The target is a CSD domain-containing protein.

Target sequence: MAPRQVGIVKSFNDEKGFGLITPAGGGADLFVHFRNIQASGFKSLKEGQQVTFVAVQGQKGMQANEVITEE

Starting nanobody (VHH), numbered sequentially rather than by an antibody scheme: QVQLVESGGGLVQAGGSLRLSCAASGSTSLISARGWYRQAPGKQRDFLAVIVKAGATDYADSVKGRFTISRDNAKNTAYLQMNSLKVEDTAVYYCAAQLLTDPGRLYWGQGTQVTVSS

All structures and binding changes described here are computational predictions, not measurements.

## Trial 1

Three binder residues change together: Ala33 to Trp in CDR1, and Val50 to Pro and Asp58 to Glu in CDR2. Ala33 and Val50 rest against target Phe42, Val50 also meets target Phe34, and Asp58 touches target Phe34 and Arg35 while forming a salt bridge with Lys43.

The variant's predicted affinity is far lower than that of the starting design. No reliable bound arrangement emerges. Tryptophan may crowd the interface, or proline may distort the backbone, but their effects cannot be separated.

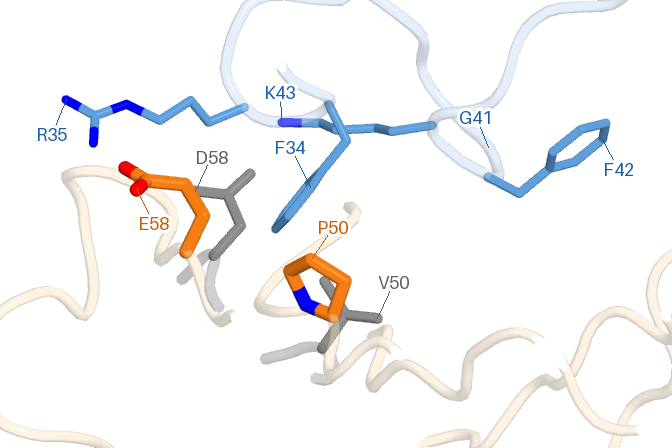
Asp58 to Glu and Val50 to Pro, with old side chains in gray, new ones in orange, and target residues including Phe34, Phe42 and Lys43 in blue. Throughout, dashed lines are the polar contacts of just the one model drawn; the text counts only contacts that most of the models share.

## Trial 2

The mutation is Thr57 to Tyr, at a CDR2 residue whose backbone forms a hydrogen bond with target Arg35.

It is expected to leave affinity about the same, so the starting design stays. The hydrogen bond survives, although binder Asp58 loses contact with target Phe34. A bond made through the main chain plausibly depends little on side-chain size.

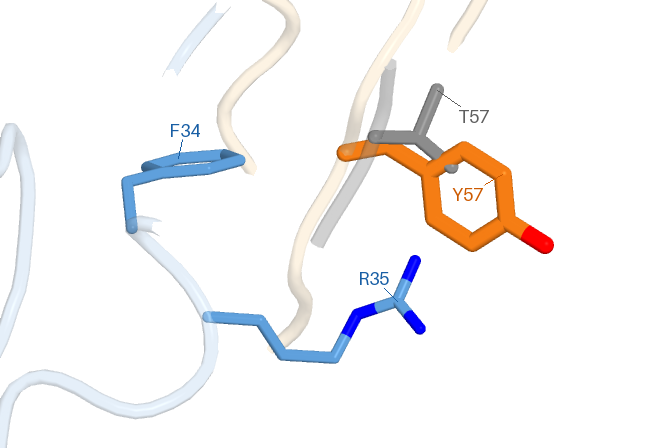
Thr57 to Tyr beside target Phe34 and Arg35.

## Trial 3

This trial combines Arg34 to Met in CDR1 with Val52 to Leu and Thr57 to Ser in CDR2. Binder Arg34 only grazes target Phe42, Val52 lies against target Glu15, Lys16 and Phe34, and Thr57 bonds to target Arg35.

Per the model, binding moves upward, and this variant becomes the best design so far. Met34 and Ser57 repeat their predecessors' contacts. Leu52 keeps target Glu15 and Phe34 but leaves Lys16, and binder Lys53 loses its backbone hydrogen bond to target Glu15. Leucine may fit the aromatic ring better, but the contacts do not clearly explain the gain or single out a mutation.

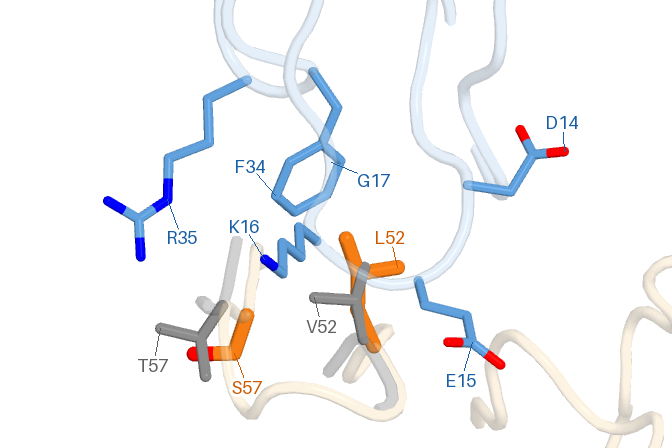
Val52 to Leu and Thr57 to Ser near target Glu15, Phe34 and Arg35.

## Trial 4

The mutations are Leu52 to Pro and Ser57 to Thr in CDR2, with Leu106 to Pro in CDR3. Leu52 contacts target Glu15 and Phe34, Ser57 bonds to target Arg35, and Leu106 leans on target Phe42.

Compared with the best design so far, modelled affinity is much lower. The variant finds no convincing placement. The prolines are the likelier cause, since each removes a leucine contact surface and restricts the backbone.

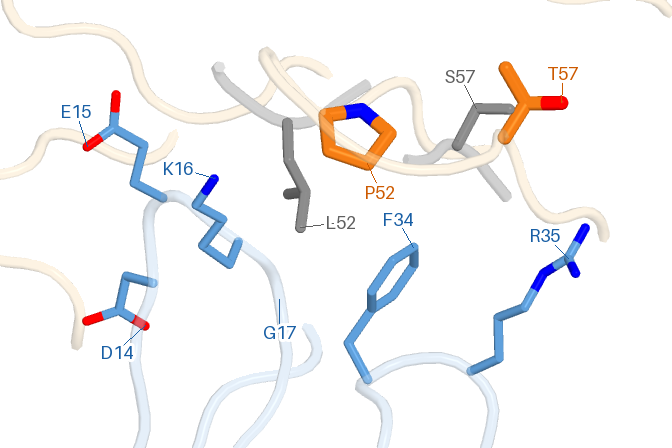
Leu52 to Pro and Ser57 to Thr near target Glu15, Phe34 and Arg35.

## Trial 5

Leu106 to Phe alone alters a CDR3 side chain that sits against target Phe42.

This mutation is expected to lower affinity sharply. The complex can no longer be modelled with confidence. Phenylalanine is also hydrophobic, so the loss suggests a problem of shape, with too little room for a larger, rigid ring.

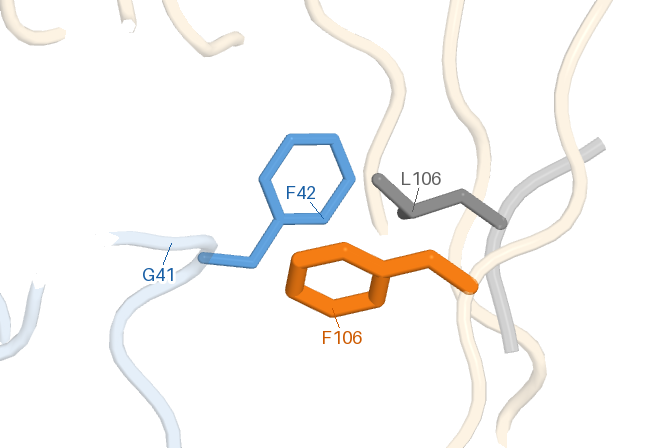
Leu106 to Phe beside target Gly41 and Phe42.

## Trial 6

Gly35 to Ser in CDR1 accompanies Lys53 to Arg and Ala54 to Tyr in CDR2. Gly35 brushes target Phe42, and Lys53 forms a salt bridge with target Glu15. Ala54 shares a backbone hydrogen bond with that glutamate and touches target Lys16.

In the model, binding falls far below that of the best design so far. There is no dependable structure to inspect. Added bulk at binder position 35 or 54 could be responsible, although the arginine cannot be excluded.

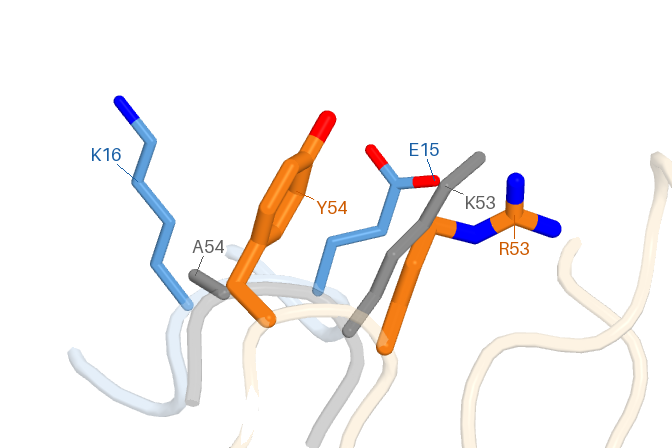
Ala54 to Tyr and Lys53 to Arg beside target Glu15 and Lys16.

## Trial 7

Two CDR2 neighbours change, Ala56 to Gly and Ser57 to Thr. Ala56 rests on target Phe34, and the Ser57 backbone bonds to target Arg35.

Predicted affinity is about the same as for the best design so far, and neither mutation is kept. Gly56 scarcely reaches target Phe34, while Thr57 preserves the hydrogen bond. The alanine methyl group appears to contribute little.

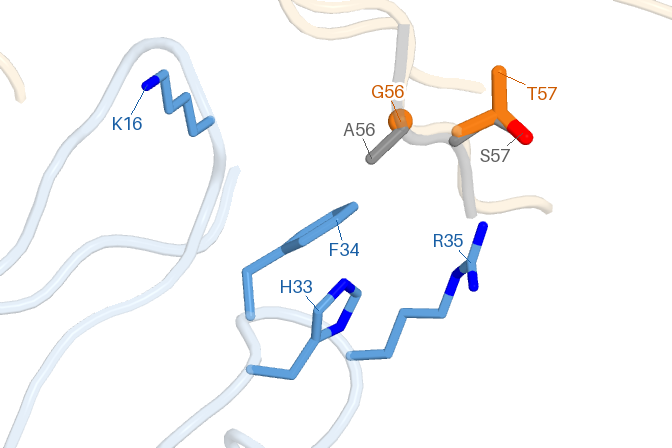
Ser57 to Thr and Ala56 to Gly near target Phe34 and Arg35.

## Trial 8

In the binder, Leu52 to Asp is paired with Ser57 to Thr. The leucine touches target Glu15 and Phe34, and the serine bonds to target Arg35.

The pair is expected to lower affinity greatly, and it yields no credible binding geometry. Because Thr57 is tolerated in trial 7, suspicion falls on Asp52, which would put a negative charge beside a glutamate and a nonpolar ring.

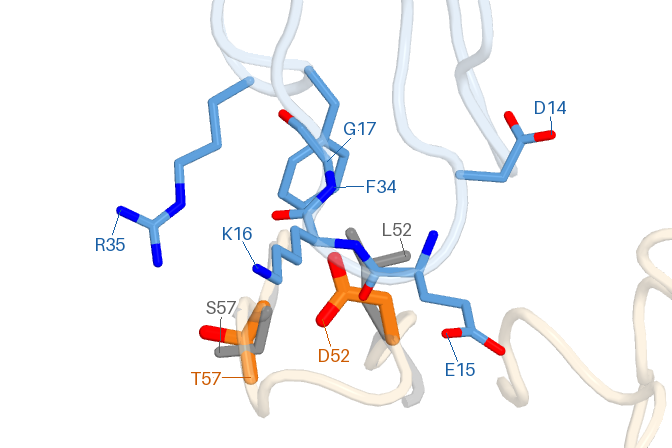
Leu52 to Asp and Ser57 to Thr, laid onto the earlier design's pose, near target Glu15, Phe34 and Arg35.

## Trial 9

Ser32 to Asn lengthens a CDR1 side chain that touches target Asp14.

Computed binding moves neither up nor down appreciably, and serine is retained. Asn32 forms a hydrogen bond to the backbone of target Asp14, but target Glu15 loses its contact with binder Leu52 and its salt bridge with binder Lys53. The gain and the losses may cancel.

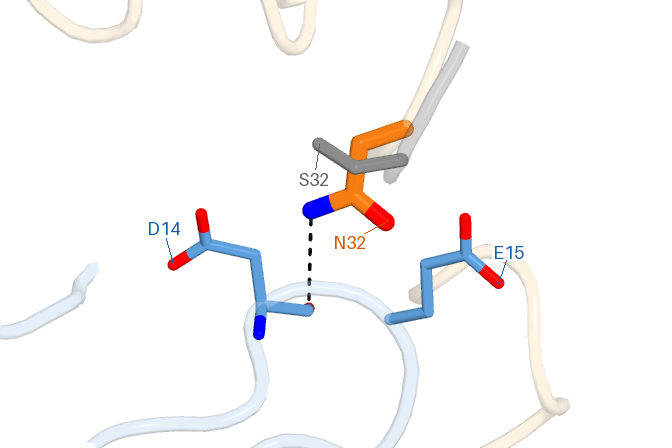
Ser32 to Asn beside target Asp14 and Glu15.

## Trial 10

Pro103 to Lys changes a CDR3 residue in only marginal contact with target Asp14 and Lys46.

The variant's predicted affinity is higher than that of the best design so far, and the mutation is carried forward. Lys103 lies against target Asp14, forms a salt bridge with it, and donates a hydrogen bond to the backbone of target Leu45. The long, positively charged side chain probably helps by reaching polar partners that proline cannot engage.

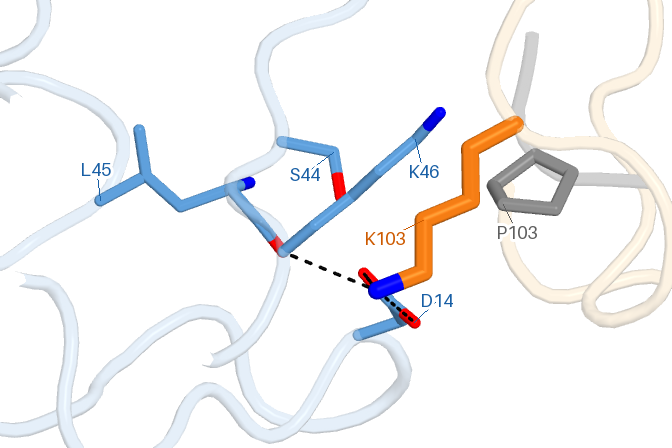
Pro103 to Lys near target Asp14, Leu45 and Lys46.

## Trial 11

Ala56 to Lys replaces the small CDR2 side chain resting on target Phe34.

The mutation is expected to lower affinity, so alanine stays. Lys56 keeps the ring contact and adds a hydrogen bond to the backbone of target Lys16. That bond may not repay the cost of partly burying a charge near the target's positive Lys16 and Arg35.

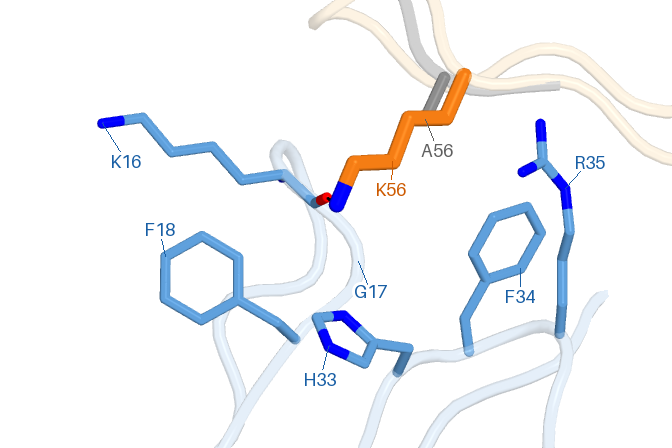
Ala56 to Lys near target Lys16, Phe34 and Arg35.

## Trial 12

The binder receives Ala33 to Val, Leu52 to Ile and Leu106 to Phe, one in each CDR. Ala33 and Leu106 both contact target Phe42, while Leu52 meets target Glu15 and Phe34.

Per the model, binding drops steeply relative to the best design so far, leaving no well-defined complex. Phe106 alone has a similar effect in trial 5 and could be sufficient here, so little can be concluded about the other two mutations.

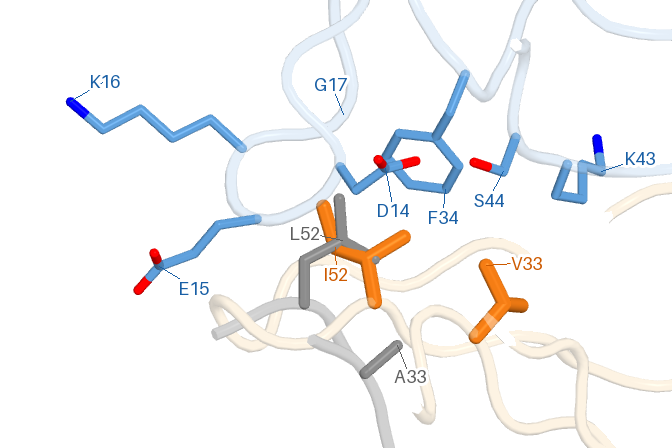
Leu52 to Ile and Ala33 to Val near target Glu15, Phe34 and Lys43.

## Trial 13

Gln98 to Ile changes another CDR3 residue lying against target Phe42.

Modelled affinity is far below that of the best design so far, and the binder's position becomes uncertain. Isoleucine branches close to the backbone and lacks glutamine's amide, and either difference might disturb the fit. A more hydrophobic residue is not automatically a better partner for an aromatic ring.

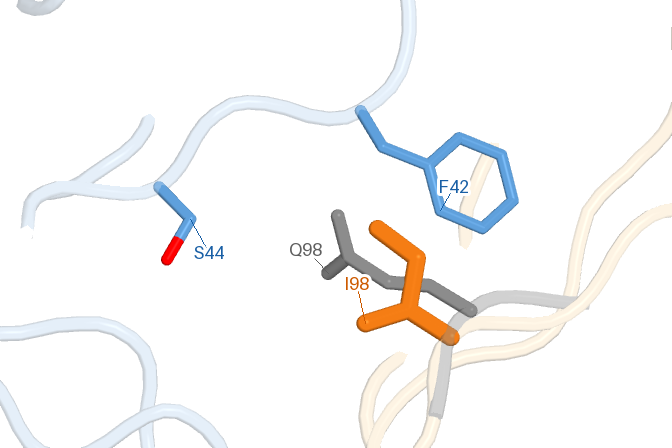
Gln98 to Ile beside target Phe42 and Ser44.

## Trial 14

Ala33 to Leu in CDR1 is combined with Ser57 to Asp in CDR2. The alanine touches target Phe42, and the serine backbone bonds to target Arg35.

Together they are expected to weaken binding severely. No trustworthy interface results, even though aspartate might seem to suit an arginine neighbour. Every variant that enlarges Ala33 fares badly, which suggests crowding, but each also carries other mutations.

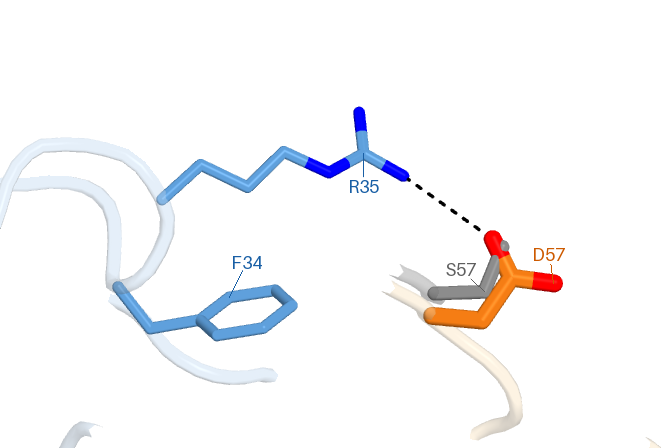
Ser57 to Asp beside target Phe34 and Arg35.

## Trial 15

Leu52 to Ile is now made alone, at the CDR2 position touching target Glu15 and Phe34.

Computed binding moves downward from the best design so far. Ile52 retains target Phe34 but exchanges Glu15 for Lys16, and binder Asp58 loses contact with target Arg35. Since leucine and isoleucine are isomers, the position of the branch probably matters.

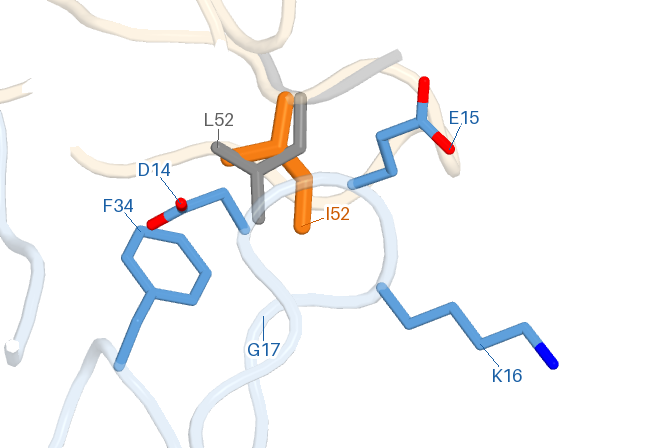
Leu52 to Ile near target Glu15, Lys16 and Phe34.

## Trial 16

Ala54 to Val enlarges the CDR2 residue that touches target Lys16 and shares a backbone hydrogen bond with target Glu15.

Predicted affinity is lower than that of the best design so far. Val54 keeps both interactions and adds packing against target Glu15, so the contacts do not explain the loss. A branched side chain might strain the loop.

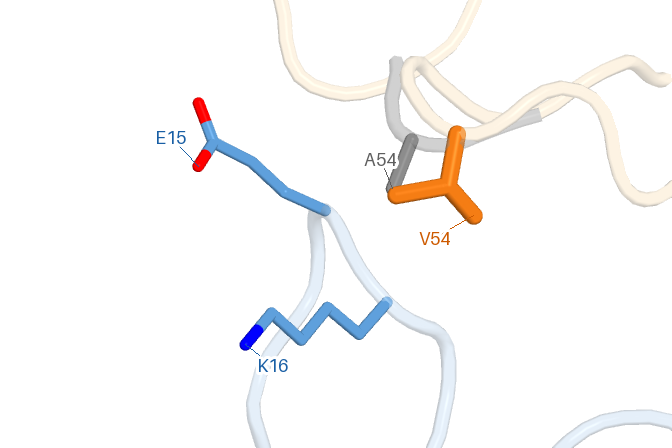
Ala54 to Val beside target Glu15 and Lys16.

## Trial 17

Leu52 to Val and Ala54 to Gly shrink two CDR2 residues. Leu52 contacts target Glu15 and Phe34, while Ala54 bonds to target Glu15 and touches Lys16.

The combination is expected to reduce affinity by a large margin. Val52 touches target Glu15, Lys16 and Phe34, as in the starting design. Gly54 keeps the backbone bond but loses target Lys16. Looser packing and a more flexible loop may both contribute.

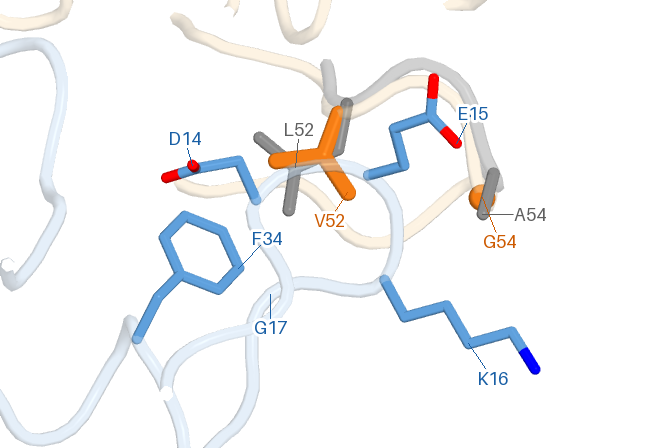
Leu52 to Val and Ala54 to Gly near target Glu15, Lys16 and Phe34.

## Trial 18

Leu52 to Gln places a polar amide where the binder meets target Glu15 and Phe34.

According to the model, binding falls far below that of the best design so far. Gln52 touches target Lys16 and Phe34 and forms a hydrogen bond to the backbone of target Asp14. The new bond apparently cannot replace leucine's nonpolar fit against the ring.

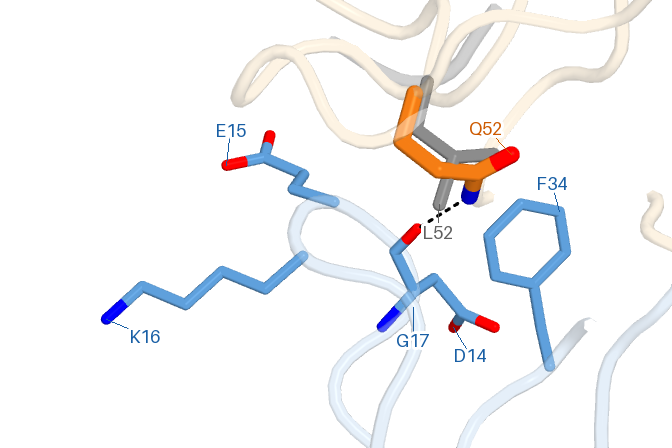
Leu52 to Gln near target Asp14, Lys16 and Phe34.

## Trial 19

Ser32 to Arg in CDR1 is combined with Leu100 to Phe in CDR3. Both original residues touch target Asp14, and Leu100 also reaches target Glu15.

Predicted affinity is higher than that of the best design so far, and both mutations are kept. Arg32 forms a salt bridge with target Asp14 and hydrogen bonds to the backbones of target Asp14 and Lys43, while Phe100 retains leucine's partners. Binder Val50 and Ala54 gain packing against target Phe34 and Glu15 respectively, and binder Lys53 loses its salt bridge. Arginine's polar network is a plausible explanation, but the larger phenylalanine may also contribute.

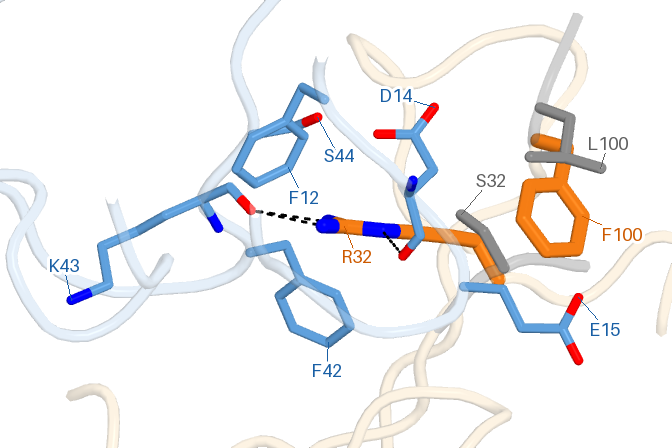
Ser32 to Arg and Leu100 to Phe near target Asp14, Glu15 and Lys43.

## What the predictions favor

The best design overall comes from trial 19: QVQLVESGGGLVQAGGSLRLSCAASGSTSLIRAMGWYRQAPGKQRDFLAVILKAGASDYADSVKGRFTISRDNAKNTAYLQMNSLKVEDTAVYYCAAQLFTDKGRLYWGQGTQVTVSS

It carries Ser32 to Arg, Arg34 to Met, Val52 to Leu, Thr57 to Ser, Leu100 to Phe and Pro103 to Lys. Its predicted binding is far better than that of the starting design, although its interface is modelled with only moderate confidence.

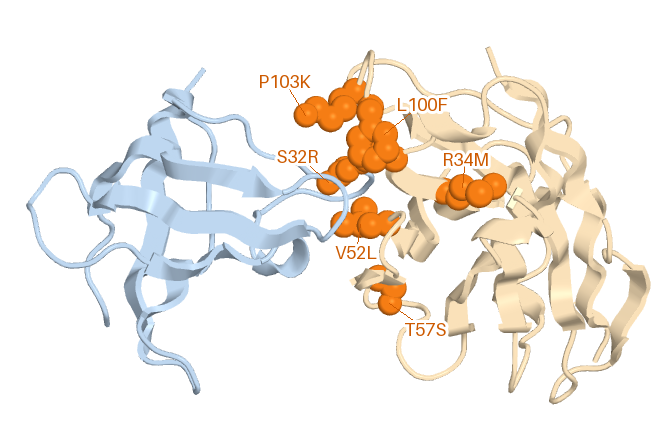
The final complex, with the target in pale blue, the binder in pale orange, and side chains that differ from the start as orange spheres.

The predictions favor a close fit around two target rings. Target Phe42 is met by binder Ala33, Tyr37, Val50, Ala96, Gln98 and Leu106, and target Phe34 by binder Val50, Leu52 and Asp58, the last also pairing with target Lys43. At binder position 52, leucine appears to offer the most suitable nonpolar shape among those tried.

Near target Asp14, the favored side chains are long and positive: Lys103 and, in combination with Phe100, Arg32. Binder positions 54 and 57 supply backbone hydrogen bonds to target Glu15 and Arg35 respectively. Alanine is preferred at 54, whereas 57 accepts serine, threonine or tyrosine.

The predictions disfavor, in the binder, Phe106, Ile98, Lys56, Val54, and isoleucine or polar residues at 52. Prolines at 50, 52 and 106 and larger residues at 33 also look unfavorable, though only from combined mutations. Overall, the modelled preference is to preserve the packing around the two rings and add complementary charge near target Asp14, since an extra hydrogen bond alone does not reliably help.